Student: This site on a Rieske domain-containing protein from a Phycisphaeraceae bacterium mixes arginines, exposed backbone and nonpolar patches. How can a small binder satisfy charges and hydrogen bonds while burying greasy surface?

The target is: MKKKKIAALDLDQIPDGTMQAVRVGRRNLLMVRQGHQVYALRNICAHQGARISDGVLTCTRRGGHVGEYVEEKAGRIIRCPWHNWEYDAVDGSALHDPKHTRVASYQTVVEDGKVWVMV

The starting binder is: QIYPVIIEIPDDPDNEPYPELLRKPTITDPKTGKTFSLPKDYLGVEVTDTGDGNLKVIFYFKEN

This is the structural model for those sequences.
């Protein structure tokens, strides 16, 4: 059962370090760009169906020594605008419940300046 | 033990109504007719792709 390869858009249409709603065939996706890497999720919050593209692209933070914070997963965490559920762009998992809560994640291929989605 | 309730939802990209299912206070398992409260009673929820672009929503409940 080989996945189909669907053309999405040119890589330069997604500024580095940003995310963008992209319609790919009959699917509304969210694409998150980190350099030459693009992550693709279904553009829907598993909580109550908000468009997660309307949220913010952020990071996780971890406390260090007193008064210090360490940013982790910068530019890879999508925070839903309705109730602040957060998703890892890499695999669509919800940070508060990565074992049981997720949105659909899609493999991408970046070739010759183009982004392809495997479905 | 974890009990999944699986609902397939047509998804129309041109008429983007959010799936009302995700906002309802209850869900009924179509296989058994058993009703569960949302979101209070579930352990988690997955929104997945059916392979043809529709949505498959899996609610996880704790089996009593």
């Amino acid at each position: 059962m080989k996945k189909k390869k669907i053309a999405a858009l040119d890589l330069d249409q997604i500024p580095d370090g940003t995310m963008q709603a992209v319609r790919v065939g009959r699917r509304n996706l969210l694409m998150v760009r980190q350099g030459h890497q693009v992550y693709a999720l279904r553009n829907i919050c598993a909580h109550q169906g908000a468009r997660i593209s309307d949220g913010v692209l952020t990071c996780t933070r971890r406390g260090g020594h007193v008064g210090e914070y360490v940013e982790e997963k910068a530019g890879r965490i999508i925070r839903c605008p309705w109730h602040n559920w957060e998703y890892d762009a890499v695999d669509g998992s919800a940070l508060h419940d990565p074992k049981h809560t997720r949105v659909a994640s899609y493999q991408t291929v970046v070739e010759d300046g183009k982004v392809w989605v495997m479905v | 033990q974890i009990y999944p309730v699986i609902i397939e939802i047509p998804d129309d990209p041109d008429n983007e109504p959010y799936p009302e299912l995700l906002r309802k206070p209850t869900i009924t398992d179509p296989k058994t007719g058993k009703t569960f409260s949302l979101p209070k009673d579930y352990l988690g929820v997955e929104v997945t792709d059916t392979g043809d672009g529709n949505l498959k929503v899996i609610f996880y409940f704790k089996e009593n």

Tutor: Substitutions in the binder let us explore that, and the contact partners named are target residues. All structures and outcomes here are computational predictions, with nothing measured.

Student: Take valine 47 to tryptophan. Binder Val47 touches Ala46, and its strand pairs with the backbone of Arg102 and Ala104.

Tutor: It ranks lower than the start. Tryptophan keeps the pairing and reaches Val103, but binder Asp49 loses its salt bridge to Arg42. The bulk may displace neighbouring residues.

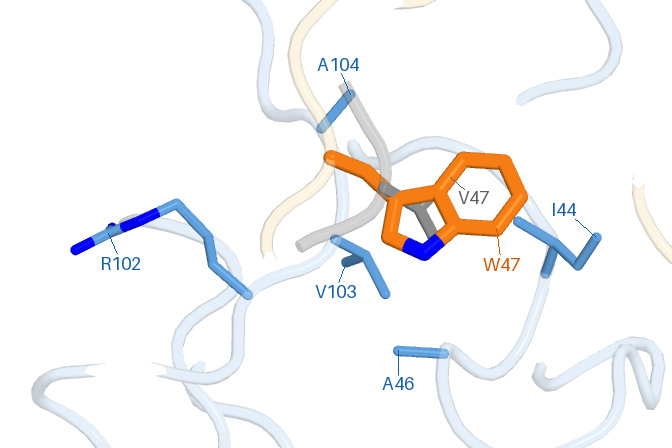
Valine 47 to tryptophan near target Ala46 and Val103, with the old side chain gray, the new orange and target residues blue. In every panel, a dashed line is a polar contact in that particular model; some don't hold up in repeat predictions, and the text doesn't count them.

Student: And valine 45 to tryptophan? Val45 meets Ala46 and bonds through its backbone to His100, Thr101 and Arg102.

Tutor: That scores far below the start, and no reliable bound arrangement emerges. There is probably no room for so large a ring.

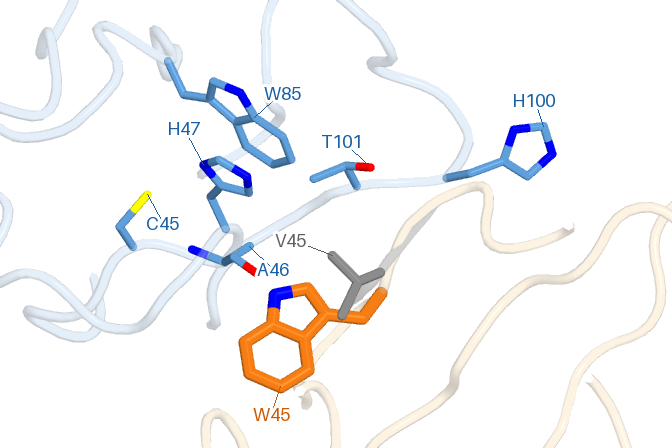
Valine 45 to tryptophan, with target Ala46, Trp85 and His100.

Student: What about isoleucine 2 to methionine, where Ile2 rests against His100?

Tutor: Predicted affinity increases, making this the running best. Methionine still touches His100, while binder Pro13 bonds to Asn28 and binder Val45 reaches Trp85. A flexible, unbranched chain may let the binder settle more closely.

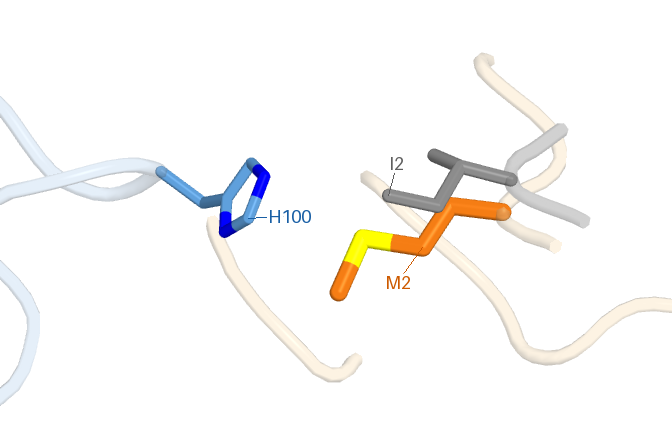
Isoleucine 2 to methionine, beside target His100.

Student: Suppose we change valine 47 to isoleucine, at that contact with Ala46.

Tutor: It ranks about level, so valine stays. Isoleucine preserves the pairing and also reaches Ile44, with no evident benefit.

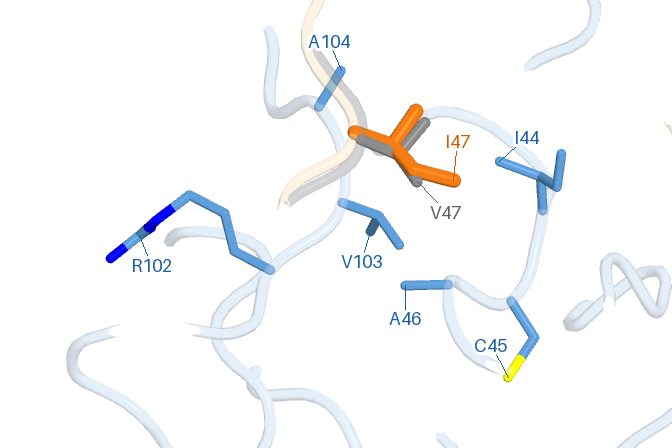
Valine 47 to isoleucine, with target Ile44 and Ala46.

Student: Now combine methionine 2 to histidine, proline 13 to aspartate, aspartate 52 to tryptophan and tyrosine 60 to leucine. Met2 touches His100, which Tyr60 grazes. Pro13 meets Arg23, Arg26 and Asn28, and Asp52's backbone bonds to Arg26.

Tutor: Together they are predicted to impair binding. Asp13 forms a salt bridge with Arg23, Trp52 keeps the backbone bond and Leu60 meets His100, but His2 hardly reaches it. Losing the methionine contact may matter, though no substitution is isolated.

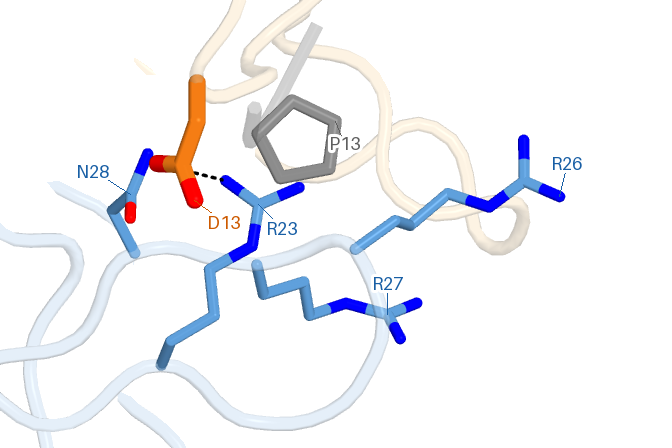
Proline 13 to aspartate, with target Arg23, Arg26 and Asn28.

Student: How about tyrosine 18 to phenylalanine, proline 19 to arginine, glutamate 20 to arginine and valine 45 to threonine? Tyr18 touches Gly49 and Trp82, Pro19 touches Ile44, Glu20 has no lasting partner, and Val45 meets Ala46 and Trp85.

Tutor: Predicted affinity increases greatly, and all are carried forward. Phe18 lies across Ile44, Ala46, Gln48 and Gly49, while Arg19 takes over Trp82. Thr45 retains the backbone bonds, and Arg20 remains free. Fuller coverage of the target loop is a plausible reason, but the credit belongs to the group.

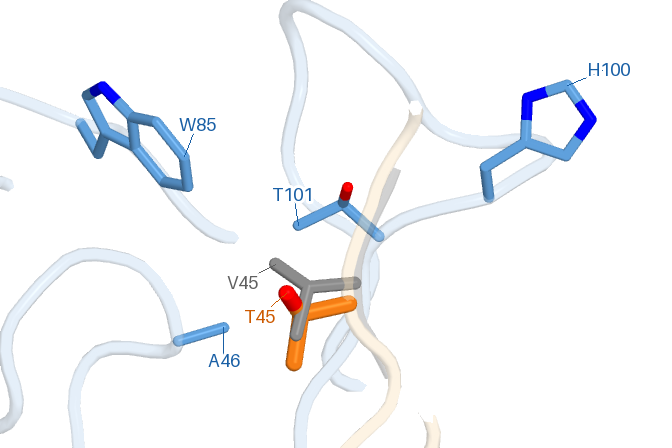
Valine 45 to threonine, with target Ala46, Trp85 and His100.

Student: Consider asparagine 15 to glycine, arginine 19 to lysine, valine 47 to proline and glycine 51 to aspartate. Asn15 bonds to the backbone of Asn43 and Gly49, Arg19 touches Gly49 and Trp82, Val47 pairs with Arg102 and Ala104, and Gly51 bonds to Arg27.

Tutor: This ranks far lower than the running best. Asp51 keeps its bond, but Gly15 disengages and Lys19 misses Trp82. Proline has no amide hydrogen to donate, and the Arg102 bond disappears. The lost hydrogen bonds probably contribute.

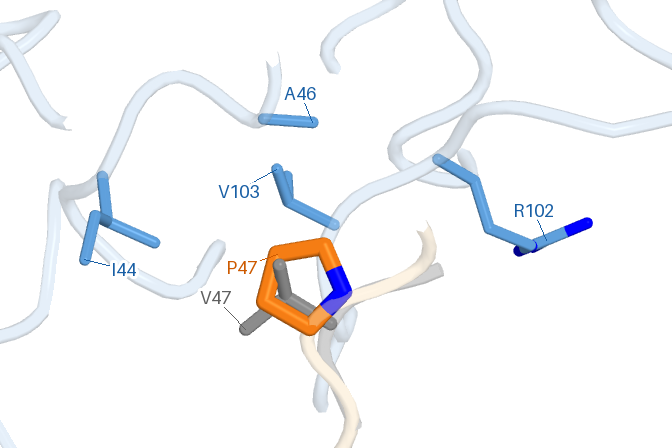
Valine 47 to proline, with target Ile44, Ala46 and Arg102.

Student: What of valine 47 to isoleucine, asparagine 54 to aspartate, tyrosine 60 to histidine and lysine 62 to arginine? Val47 now meets Ile44, Ala46 and Val103. Asn54 grazes Arg42, Tyr60 grazes His100, and Lys62 has no steady partner.

Tutor: The set scores above the running best and replaces it. Asp54 forms a salt bridge with Arg26, His60 settles against His100, Ile47 keeps the pairing, and Arg62 stays free. Isoleucine alone was neutral earlier, so the others may supply the gain.

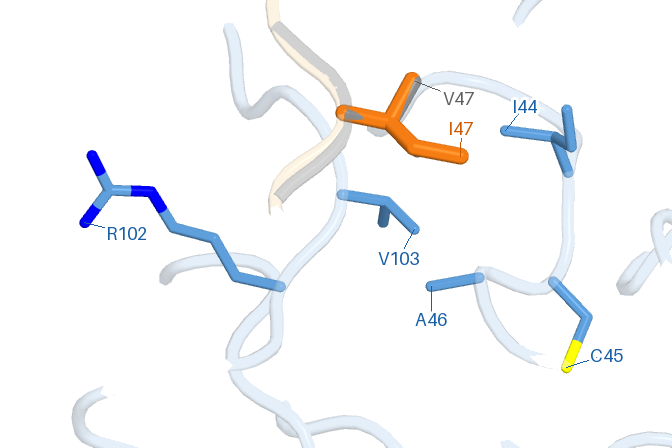
Valine 47 to isoleucine, with target Ile44, Ala46 and Val103.

Student: Try phenylalanine 18 to aspartate, glutamate 46 to tyrosine, isoleucine 47 to proline and aspartate 54 to asparagine. Phe18 covers the Ile44 loop, Ile47 pairs with the target backbone, and Glu46 and Asp54 form salt bridges with Arg102 and Arg26, respectively.

Tutor: Predicted affinity decreases sharply. Asp18 leaves the surface, Pro47 drops the Arg102 bond, and both salt bridges go, although Tyr46 and Asn54 still touch those arginines. A charge seems ill suited to replace the buried ring, but the causes are entangled.

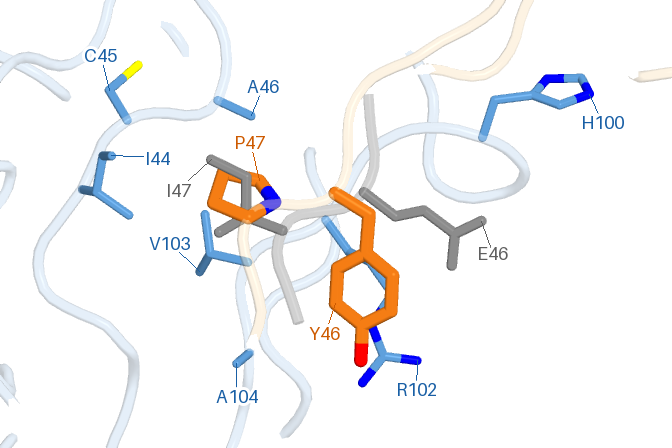
Isoleucine 47 to proline and glutamate 46 to tyrosine, with target Arg102, Val103 and Ala104.

Student: And isoleucine 47 to methionine, glycine 51 to asparagine, aspartate 52 to serine and aspartate 54 to asparagine? Ile47 touches Ile44 and Ala46, Gly51 bonds to Arg27, and both aspartates engage Arg26.

Tutor: They score about the same and are not kept. Met47 adds Val103, Asn51 only brushes Arg27, Ser52 retains the backbone bond, and Asn54 bonds to Arg42. The Arg26 salt bridge appears dispensable, at least in this combination.

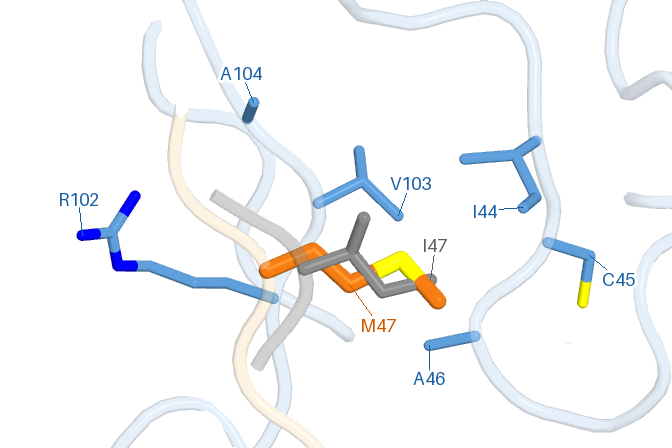
Isoleucine 47 to methionine, with target Ile44, Ala46 and Val103.

Student: What does phenylalanine 18 to isoleucine do alone? The ring spans Ile44, Ala46, Gln48 and Gly49.

Tutor: It is predicted to impair binding. Isoleucine reaches only Ile44, and binder Arg19 ends up near the like charge of Arg51. This patch seems to need a broad, flat side chain as well as a nonpolar one.

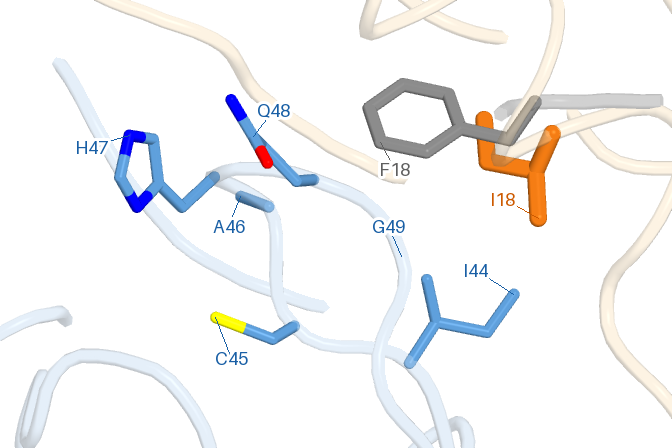
Phenylalanine 18 to isoleucine, with target Ile44, Ala46, Gln48 and Gly49.

Student: And aspartate 11 to asparagine? Asp11 bonds to Asn28 and forms a salt bridge with Arg42.

Tutor: Predicted affinity is essentially unchanged, so aspartate remains. Asparagine hydrogen-bonds to Asn28, Arg42 and the Arg26 backbone, which may compensate for the missing charge.

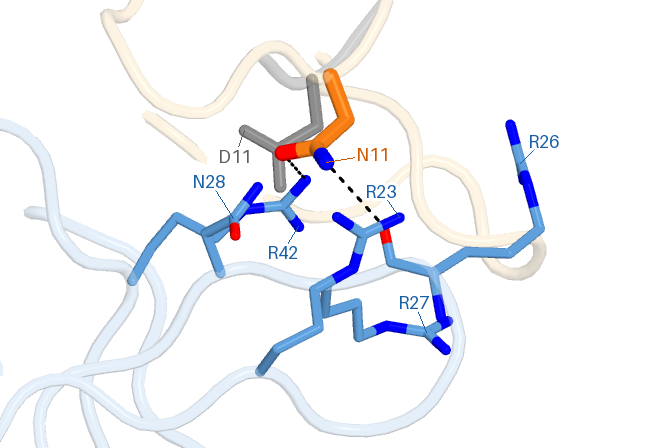
Aspartate 11 to asparagine, with target Arg26, Asn28 and Arg42.

Student: Take leucine 55 to asparagine, where Leu55 leans against Arg42.

Tutor: It ranks level with the running best, which stands. Asparagine keeps that contact and adds a hydrogen bond. Arginine offers both a carbon chain and a polar tip, so either partner may suit it.

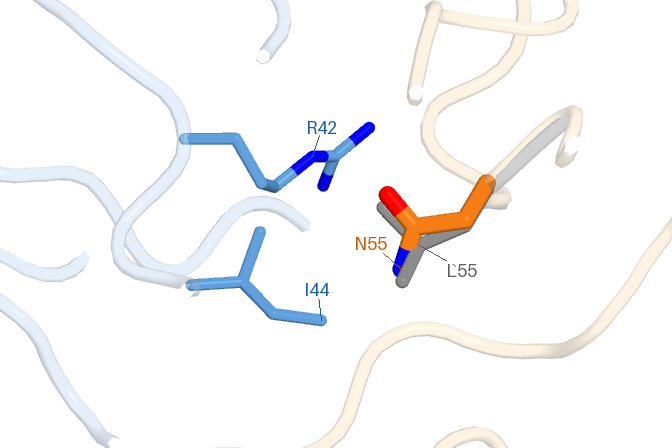
Leucine 55 to asparagine, with target Arg42 and Ile44.

Student: Now methionine 2 to glutamine, phenylalanine 18 to histidine, arginine 19 to histidine and aspartate 54 to proline. The old residues meet His100, the Ile44 loop, Trp82 and Arg26, respectively.

Tutor: This scores far below the running best. Gln2 bonds to His100, but His18 shifts toward Ala50 and Trp82, His19 scarcely touches the target, and Pro54 disengages. Uncovering the Ile44 patch is likely part of the cost.

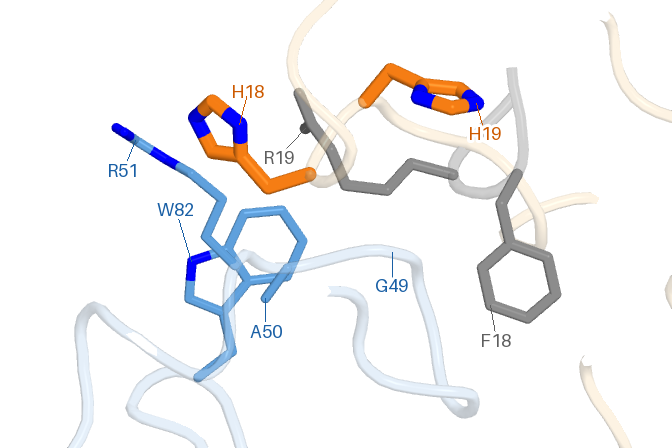
Phenylalanine 18 to histidine and arginine 19 to histidine near target Gly49, Ala50 and Trp82, with the old binder overlaid on the new pose.

Student: What about arginine 19 to lysine alone, against Gly49 and Trp82?

Tutor: The ranking holds steady, and arginine stays. Lysine keeps both contacts, suggesting that either long, positive side chain serves. It is therefore unlikely to explain by itself the earlier drop in which it took part.

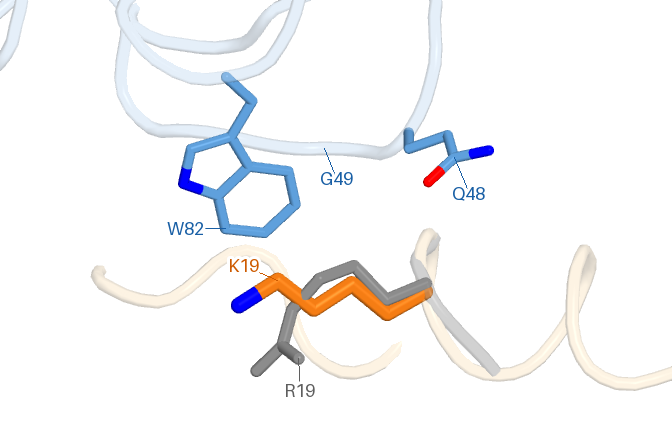
Arginine 19 to lysine, with target Gly49 and Trp82.

Student: Consider methionine 2 to isoleucine, arginine 19 to proline, threonine 45 to valine and aspartate 54 to asparagine. These positions touch His100, Trp82, Ala46 and Arg26, respectively.

Tutor: These reversions rank far lower. Ile2 and Val45 keep their contacts, and Asn54 hydrogen-bonds to Arg26. Pro19 cannot reach Trp82, and binder Asn15 loses Asn43 and Ile44. A looser hold on that loop may add to the cost of giving up methionine.

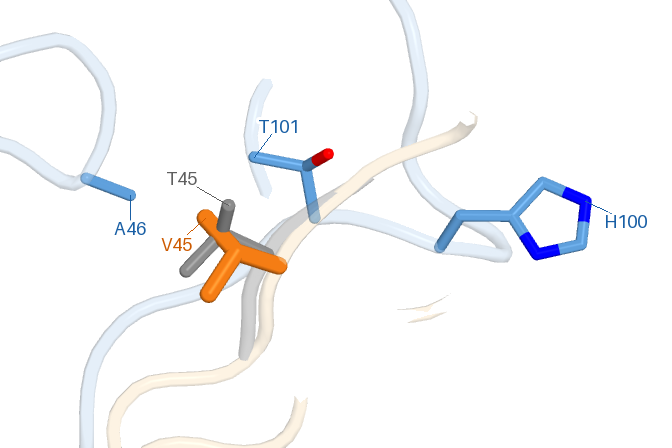
Threonine 45 to valine, with target Ala46, His100 and Thr101.

Student: How about aspartate 11 to glycine, phenylalanine 18 to alanine, threonine 45 to lysine and glutamate 46 to glutamine? Asp11 holds Asn28 and Arg42, Phe18 covers the Ile44 loop, Thr45 meets Ala46, and Glu46 engages Arg102.

Tutor: They are predicted to impair binding severely. Gly11 and Ala18 make only glancing contact, and Gln46 cannot form the salt bridge. Lys45 gains bonds to the backbone of Ala46 and His47, apparently too little to offset the losses.

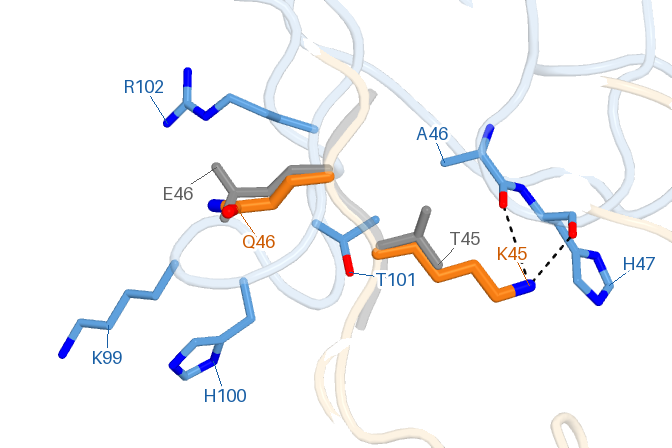
Threonine 45 to lysine and glutamate 46 to glutamine, with target Ala46, His47 and Arg102.

Student: And leucine 22 to phenylalanine, glutamate 46 to asparagine, aspartate 49 to valine and aspartate 54 to threonine? Leu22 touches Gln48. Glu46 engages Arg102, Asp49 engages Arg27, Arg42 and Tyr106, and Asp54 engages Arg26.

Tutor: Predicted affinity decreases. Phe22 still meets Gln48, and Val49 rests against Arg42 and Tyr106, but the salt bridges at the substituted positions vanish. Removing so much negative charge opposite arginines is the likely cause.

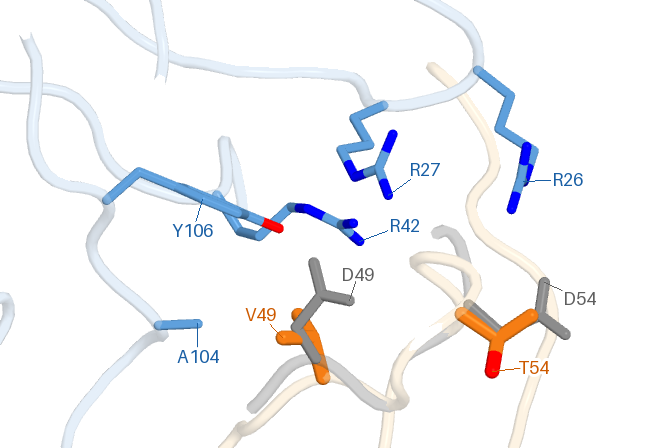
Aspartate 49 to valine and aspartate 54 to threonine, with target Arg26, Arg27, Arg42 and Tyr106.

Student: Which design ranks highest overall?

Tutor: The one carrying Met2, Phe18, Arg19, Arg20, Thr45, Ile47, Asp54, His60 and Arg62. It scores far above the start, with a confidently predicted interface.

Its sequence is: QMYPVIIEIPDDPDNEPFRRLLRKPTITDPKTGKTFSLPKDYLGTEITDTGDGDLKVIFHFREN

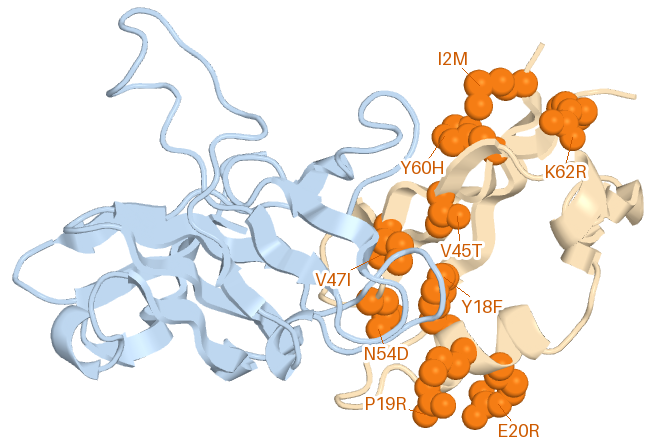
The final complex, with the target pale blue, the binder pale orange and side chains that differ from the start as orange spheres.

Student: So what does this target want from a binder?

Tutor: The predictions favor a strand at binder positions 45 to 47 paired with the target backbone from His100 to Ala104, with a compact residue at 45 and valine, isoleucine or perhaps methionine at 47. They favor phenylalanine at 18 over the target's Ile44 loop, asparagine at 15 bonding to that loop, arginine or lysine at 19 against Trp82, and methionine at 2 beside His100.

Acids at binder positions 46 and 49 complement the target's arginines, though the evidence comes from combined substitutions, while 11, 54 and 55 can accept asparagine. The predictions argue against tryptophan at 45 or 47, proline in the paired strand, smaller or polar replacements for Phe18, and stripping away several salt bridges at once.